User: The target is the PTS lactose/cellobiose transporter subunit IIA from Xenorhabdus.

Target sequence: MNRESNILTPVALEIILNAGNAREKSEEAIQYAHKGDFANAHLSLKQARKMMLAAHHAQTEIIQKETQGENFHLDLLFIHAQDTLMTIRSELNLRKELINLYEFIHHMTNTSQ

Starting minibinder: MKLTKEEAKELLKILLKLARKGASDEEIRKTIKYAAKEFPGFADIVKSVSPDMSGFEMFYALAFILFERWFYAD

Backbone model:
């Protein structure tokens, strides 16, 4: 029951916001790739990864506090934040490979066809 | 009026600021009330949560709803 403030709540929201921003940036990367702008596509992917690293750092802060003896009550919001982090990481990995594939096809079409 | 994805994201940022400062139950309820006046789509969402909820309970429920709106709506 989340009747009182939970120390994990700001961490969960931080993870959600950073991962969501990363997802938005990776969507921009795909749009650049659709236009053939692979330089900006890759730049947007790097920005997305930086935002994912920020979300990961928020997660590791909790691990460090737990190893220092702090006891936490896990709640559904924090568990949901962890699921979101992993899901968006997978999306970014796939979008990276899709952009590489778009770039390869684009290069073949413009040099061989 | 339906709450947009961008509005849901901004409201999540407001909730994060409340959480970071360790806001009281009263401050949370006051902040939610002000936000409902600014964003008509949020007012409808606030009505959908139980009127018997504390500010902390509303905060938690609204965080879930706002996240779903930002991430998964359409």
């Amino acid at each position: 029951m989340n009747r009182e403030s939970n120390i994990l709540t700001p961490v969960a929201l931080e993870i959600i916001l950073n991962a969501g921003n990363a997802r938005e940036k990776s969507e921009e990367a795909i749009q650049y790739a659709h236009k053939g702008d692979f330089a900006n596509a890759h730049l947007s992917l790097k920005q997305a990864r930086k935002m994912m690293l920020a979300a990961h750092h928020a997660q590791t802060e909790i691990i460090q506090k737990e190893t220092q003896g702090e006891n936490f009550h896990l709640d559904l919001l924090f568990i949901h934040a962890q699921d979101t982090l992993m899901t968006i990481r997978s999306e970014l990995n796939l979008r990276k490979e899709l952009i590489n594939l778009y770039e390869f096809i684009h290069h073949m079409t413009n040099t061989s066809q | 009026m339906k709450l947009t994805k961008e509005e849901a994201k901004e409201l999540l940022k407001i909730l994060l600021k409340l959480a970071r400062k360790g806001a009281s139950d009263e401050e949370i309820r006051k902040t939610i009330k002000y936000a409902a006046k600014e964003f008509p789509g949020f007012a409808d969402i606030v009505k959908s949560v139980s009127p018997d909820m504390s500010g902390f309970e509303m905060f938690y429920a609204l965080a879930f709803i706002l996240f779903e709106r930002w991430f998964y709506a359409d």

All structures and outcomes here are model predictions, untested by experiment.

The first design puts serine in place of the binder's Phe67, which sits in helix 4 against the target's Ile16, His80 and Thr84. What happens?

Reply: The replacement is expected to enhance affinity, and this design becomes the running best. Ser67 hydrogen-bonds to the target's His80, while the binder's Trp70 and Phe71 gain contact with the target's Asn21 and Ile16, respectively. A smaller side chain probably lets these neighboring rings settle closer.

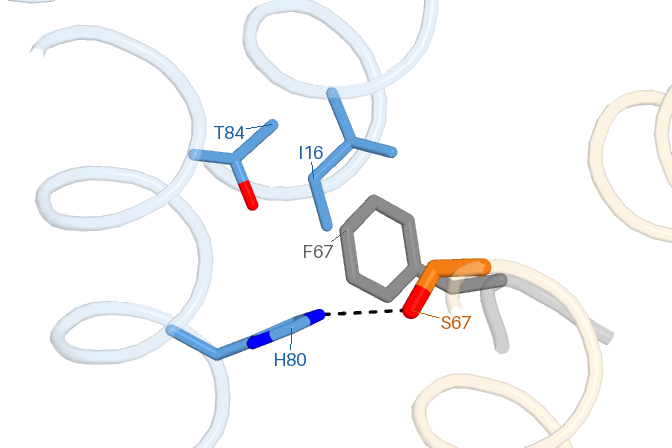
Serine (orange) in place of the binder's Phe67 (gray), with the target's Ile16, His80 and Thr84 in blue. These views use one predicted model apiece and draw its polar contacts as dashes; the discussion ignores those that don't recur across predictions.

User: In binder helix 1, Lys9 hydrogen-bonds to the target's Asn21 and forms a salt bridge with its Glu24. What about tyrosine in place of Lys9?

Reply: That is expected to reduce affinity sharply. The prediction yields no reliable binding arrangement, so tyrosine's contacts are uncertain. Losing the positive charge opposite the glutamate may contribute.

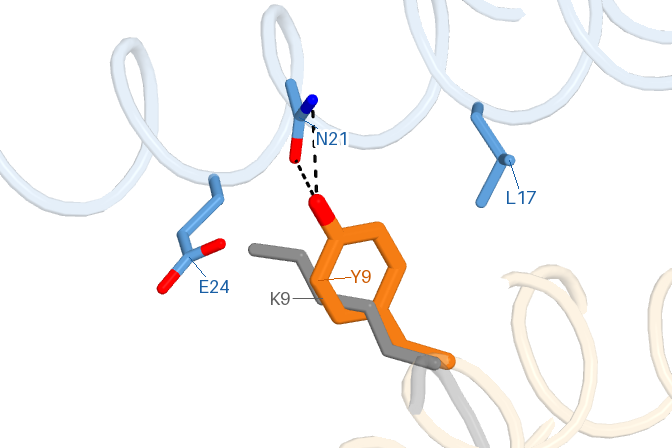
Tyrosine in place of Lys9, near the target's Leu17, Asn21 and Glu24.

User: And asparagine in place of that same Lys9?

Reply: Affinity is expected to fall. Asn9 keeps the hydrogen bond to the target's Asn21 but loses the salt bridge, and the binder's Lys5 comes near the target's similarly charged Arg23. Hydrogen bonding alone seems a poor substitute for lysine's charge and reach.

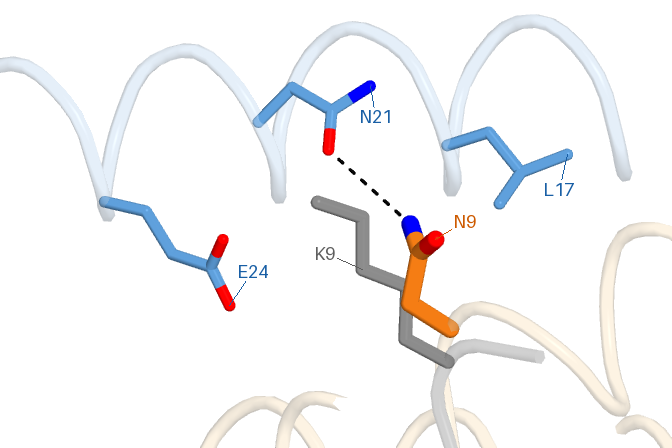
Asparagine in place of Lys9, with the target's Leu17, Asn21 and Glu24.

User: Phe71, in binder helix 4, lies against the target's Ile16, Gly20, Thr84 and Ile88, and its backbone hydrogen-bonds to the target's Arg23. How does tryptophan in place of Phe71 fare?

Reply: It is expected to reduce affinity. Trp71 keeps the backbone bond and touches the target's Thr84, Thr87 and Ile88, but leaves Ile16 and Gly20. The larger ring may not fit the hollow over the glycine.

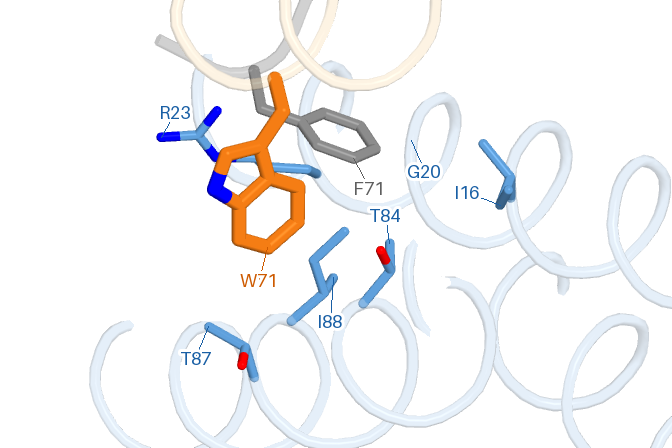
Tryptophan in place of Phe71, among the target's Ile16, Gly20, Arg23, Thr84, Thr87 and Ile88.

User: What about leucine in place of Phe59, a helix 4 residue resting on the target's Thr9 and Leu13?

Reply: Enhanced affinity is expected, making this the running best, with Ser67 and Leu59. Leucine only grazes those target residues. However, the binder's Phe56 shifts from the target's Glu4 toward Ser5 and Thr9, and the binder's Tyr60 trades a hydrogen bond with the target's Thr9 for one with Asp75. Less bulk may again help the neighbors settle.

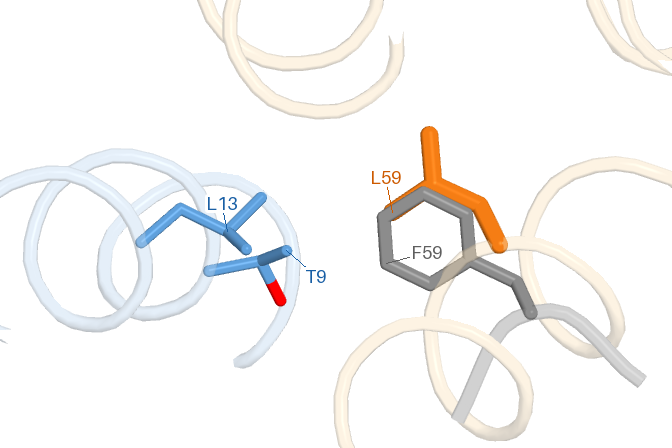
Leucine in place of Phe59, beside the target's Thr9 and Leu13.

User: Tyr72, also in binder helix 4, has no lasting contact with the target. What does phenylalanine in place of Tyr72 do?

Reply: Predicted affinity is essentially unchanged, so the running best stands. Phe72 also stays off the target, and the hydroxyl appears dispensable.

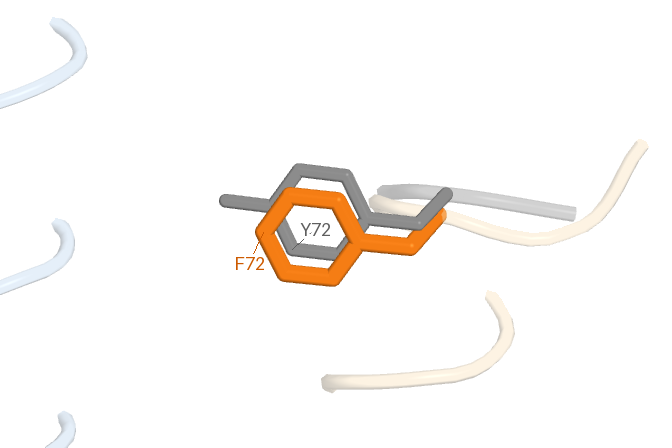
Phenylalanine in place of Tyr72, with no target residue close enough to draw.

User: And serine in place of Lys17, in binder helix 1, which likewise lacks a steady target contact?

Reply: This is expected to leave affinity about the same, and it is not kept. Ser17 stays clear of the target, and added packing between the binder's Lys9 and the target's Glu24 brings no evident benefit.

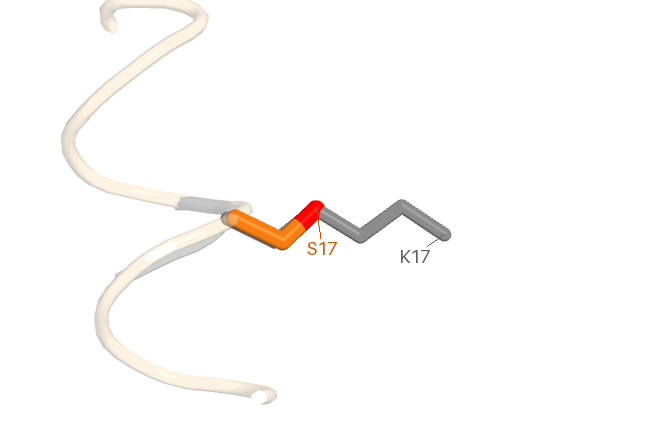
Serine in place of Lys17, with no target residue in drawing range.

User: What about arginine in place of Lys37, in binder helix 2, also without a steady target contact?

Reply: Little change in affinity is expected, and lysine stays. Arg37 preserves the charge and remains off the interface, although the binder's Trp70 loses touch with the target's Asn21.

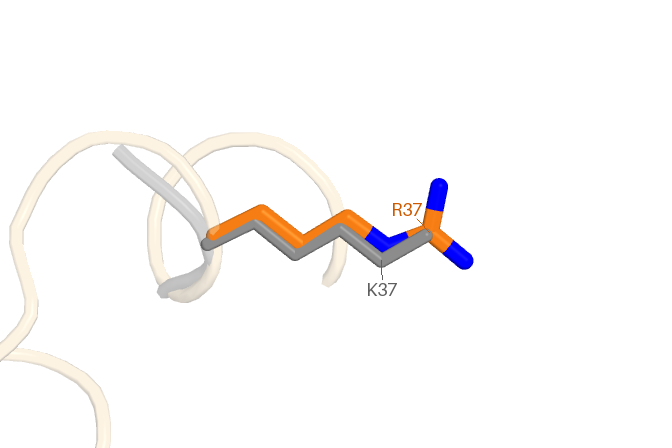
Arginine in place of Lys37, too far from the target for any of its residues to appear.

User: In the running best, Phe56 of helix 4 contacts the target's Met1, Ser5 and Thr9. What happens with methionine in place of Phe56?

Reply: The replacement is expected to reduce affinity. Met56 retains only the contact with the target's Thr9. A broad ring probably covers the target's N-terminal stretch better than a narrow, flexible chain.

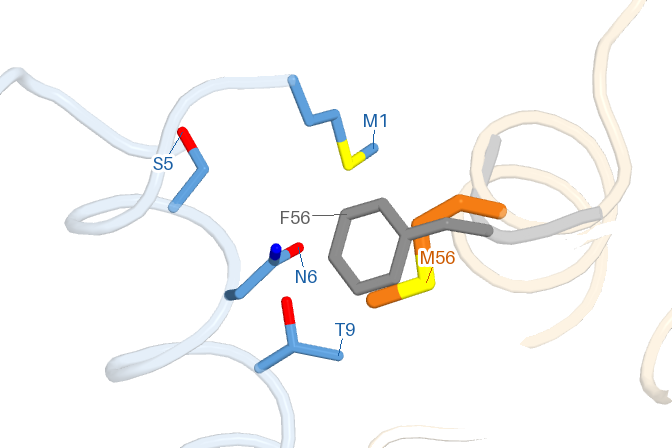
Methionine in place of Phe56, near the target's Met1, Ser5, Asn6 and Thr9.

User: The binder's Ser67 now touches the target's Ile16 and hydrogen-bonds to His80. What about phenylalanine in place of Ser67, with Leu59 present?

Reply: A large drop in affinity is expected. The ring again meets the target's Ile16, His80 and Thr84, but the hydrogen bond disappears, and the binder's Trp70 loses the target's Asn21. This supports the idea that bulk here crowds the interface.

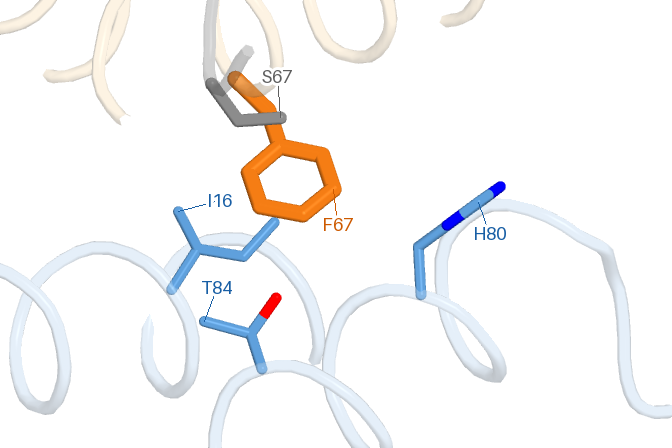
Phenylalanine in place of Ser67, with the target's Ile16, His80 and Thr84.

User: Phe64, in binder helix 4, sits against the target's Leu76, Leu77 and His80. How about leucine in place of Phe64?

Reply: That is expected to reduce affinity greatly. Leu64 still reaches the target's leucines but misses His80, and the binder's Phe56 and Trp70 also lose some contact. Aromatic packing against the histidine probably helps anchor the helix.

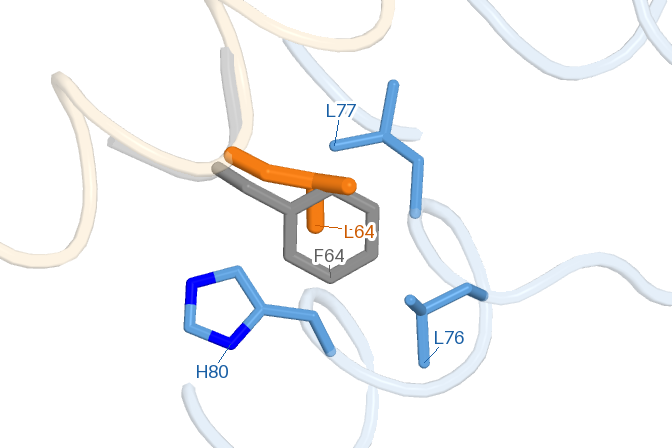
Leucine in place of Phe64, beside the target's Leu76, Leu77 and His80.

User: Leu15, in binder helix 1, only brushes the target's Leu13. What does valine in place of Leu15 do?

Reply: Lower affinity is expected. Val15 and the binder's Leu12 both pack against the target's Leu13, but the binder's Ala19 loses the target's Pro10. Valine, which branches close to the backbone and suits helices less well, may shift helix 1.

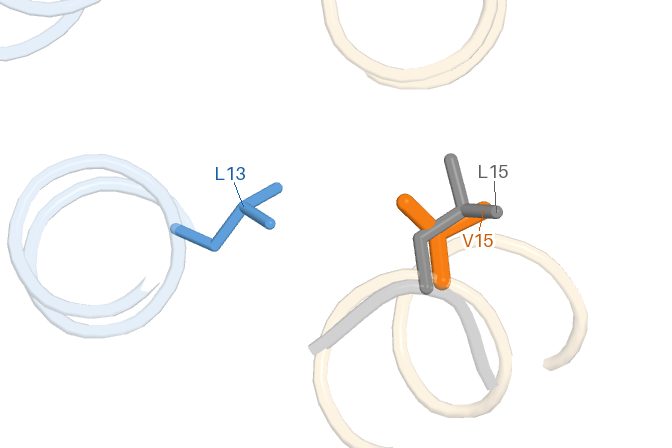
Valine in place of Leu15, next to the target's Leu13.

User: What about aspartate in place of the binder's Ser67, the partner of the target's Ile16 and His80?

Reply: Affinity is expected to fall steeply. Asp67 keeps both interactions, but the binder's Trp70 and Phe71 come away from the target's Ile16, and Phe71 also leaves Gly20. Burying a charge in this largely nonpolar spot is probably costly.

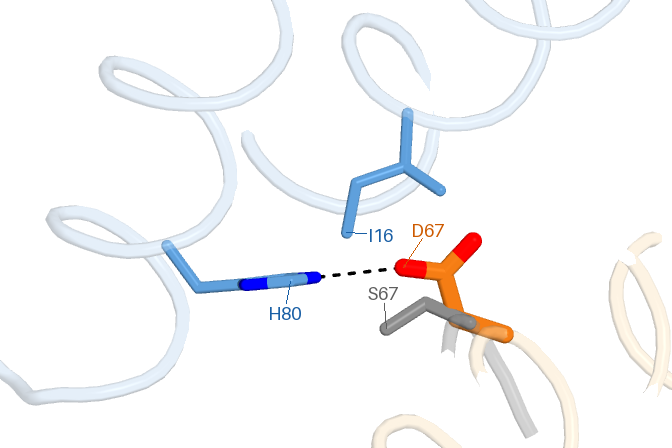
Aspartate in place of Ser67, with the target's Ile16 and His80.

User: And tryptophan in place of that same Ser67?

Reply: It is expected to reduce affinity substantially. Trp67 lies against the target's Ile16 and His80, hydrogen-bonding to Thr84 instead of His80, while the binder's Trp70 loses the target's Asn21. As with phenylalanine, size is the likely problem.

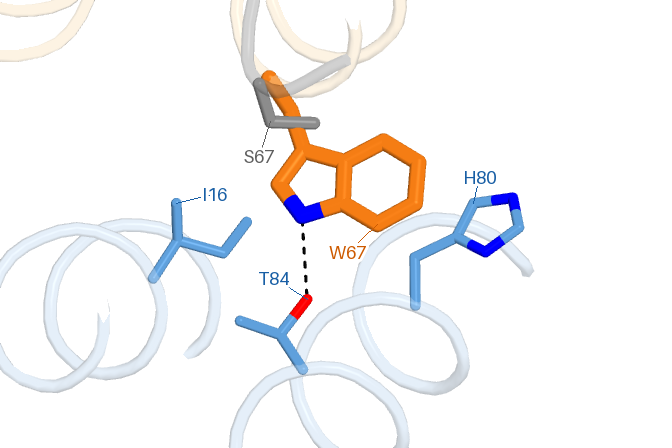
Tryptophan in place of Ser67, near the target's Ile16, His80 and Thr84.

User: What happens with tryptophan in place of the binder's Leu15, which lightly touches the target's Leu13?

Reply: The design is expected to have reduced affinity. Trp15 makes just as light a contact, while the binder's Phe56 loses the target's Thr9 and the binder's Ser67 loses the target's Ile16. Since valine also falls short, leucine may best support the binder's own packing, though the contacts do not establish this.

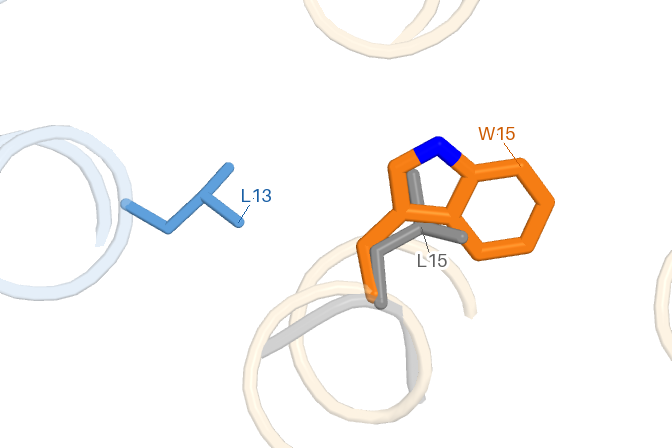
Tryptophan in place of Leu15, beside the target's Leu13.

User: Tyr60, in binder helix 4, packs against the target's Asp75 and Leu77, and hydrogen-bonds to Asp75 and the backbone of Leu76 and Leu77. What about lysine in place of Tyr60?

Reply: This is expected to enhance affinity, and it becomes the running best. Lys60 gives up those hydrogen bonds but forms a salt bridge with the target's Asp75 and still lies along Leu77. Lysine probably suits this spot by pairing a charged tip with a nonpolar stem.

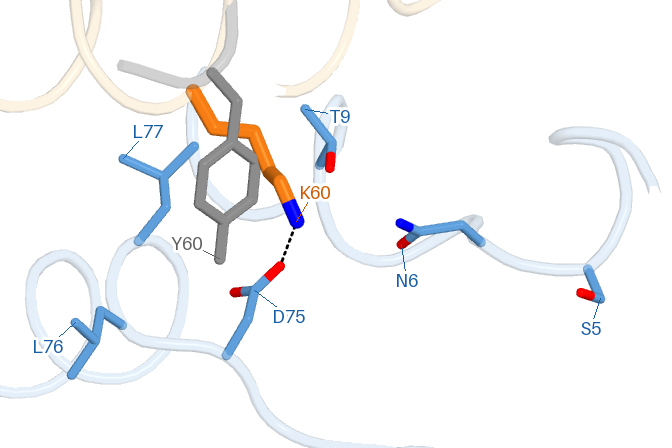
Lysine in place of Tyr60, with the target's Ser5, Asn6, Thr9, Asp75, Leu76 and Leu77.

User: Which design is best overall?

Reply: The one carrying Leu59, Lys60 and Ser67. It has a confidently modelled interface and is expected to enhance affinity greatly over the starting binder.

Final sequence: MKLTKEEAKELLKILLKLARKGASDEEIRKTIKYAAKEFPGFADIVKSVSPDMSGFEMLKALAFILSERWFYAD

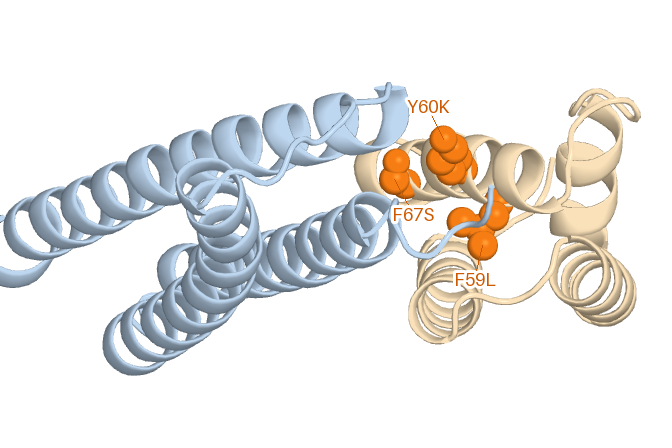
The final complex, with the target pale blue, the binder pale orange and side chains that differ from the start as orange spheres.

User: What does this target want from a binder?

Reply: The predictions favor a nonpolar center flanked by matched charges. In binder helix 4, they favor phenylalanine at 56 over the target's N-terminal stretch, at 64 against its His80, and at 71 by its Ile16 and Gly20. Between these rings, they prefer leucine to phenylalanine at 59, and a small, uncharged serine at 67 that hydrogen-bonds to His80. Lysines at binder positions 9 and 60 complement the target's Glu24 and Asp75.

The binder's Trp70 and Leu16 also cover the target's first helix, and its Arg20 pairs with the target's Glu14, though no replacement probes these positions.

The predictions disfavor bulk or negative charge at binder position 67, a larger ring at 71, and loss of the rings at 56 and 64 or the charge at 9. Leucine is preferred at 15, while the replacements at 17, 37 and 72 make little difference.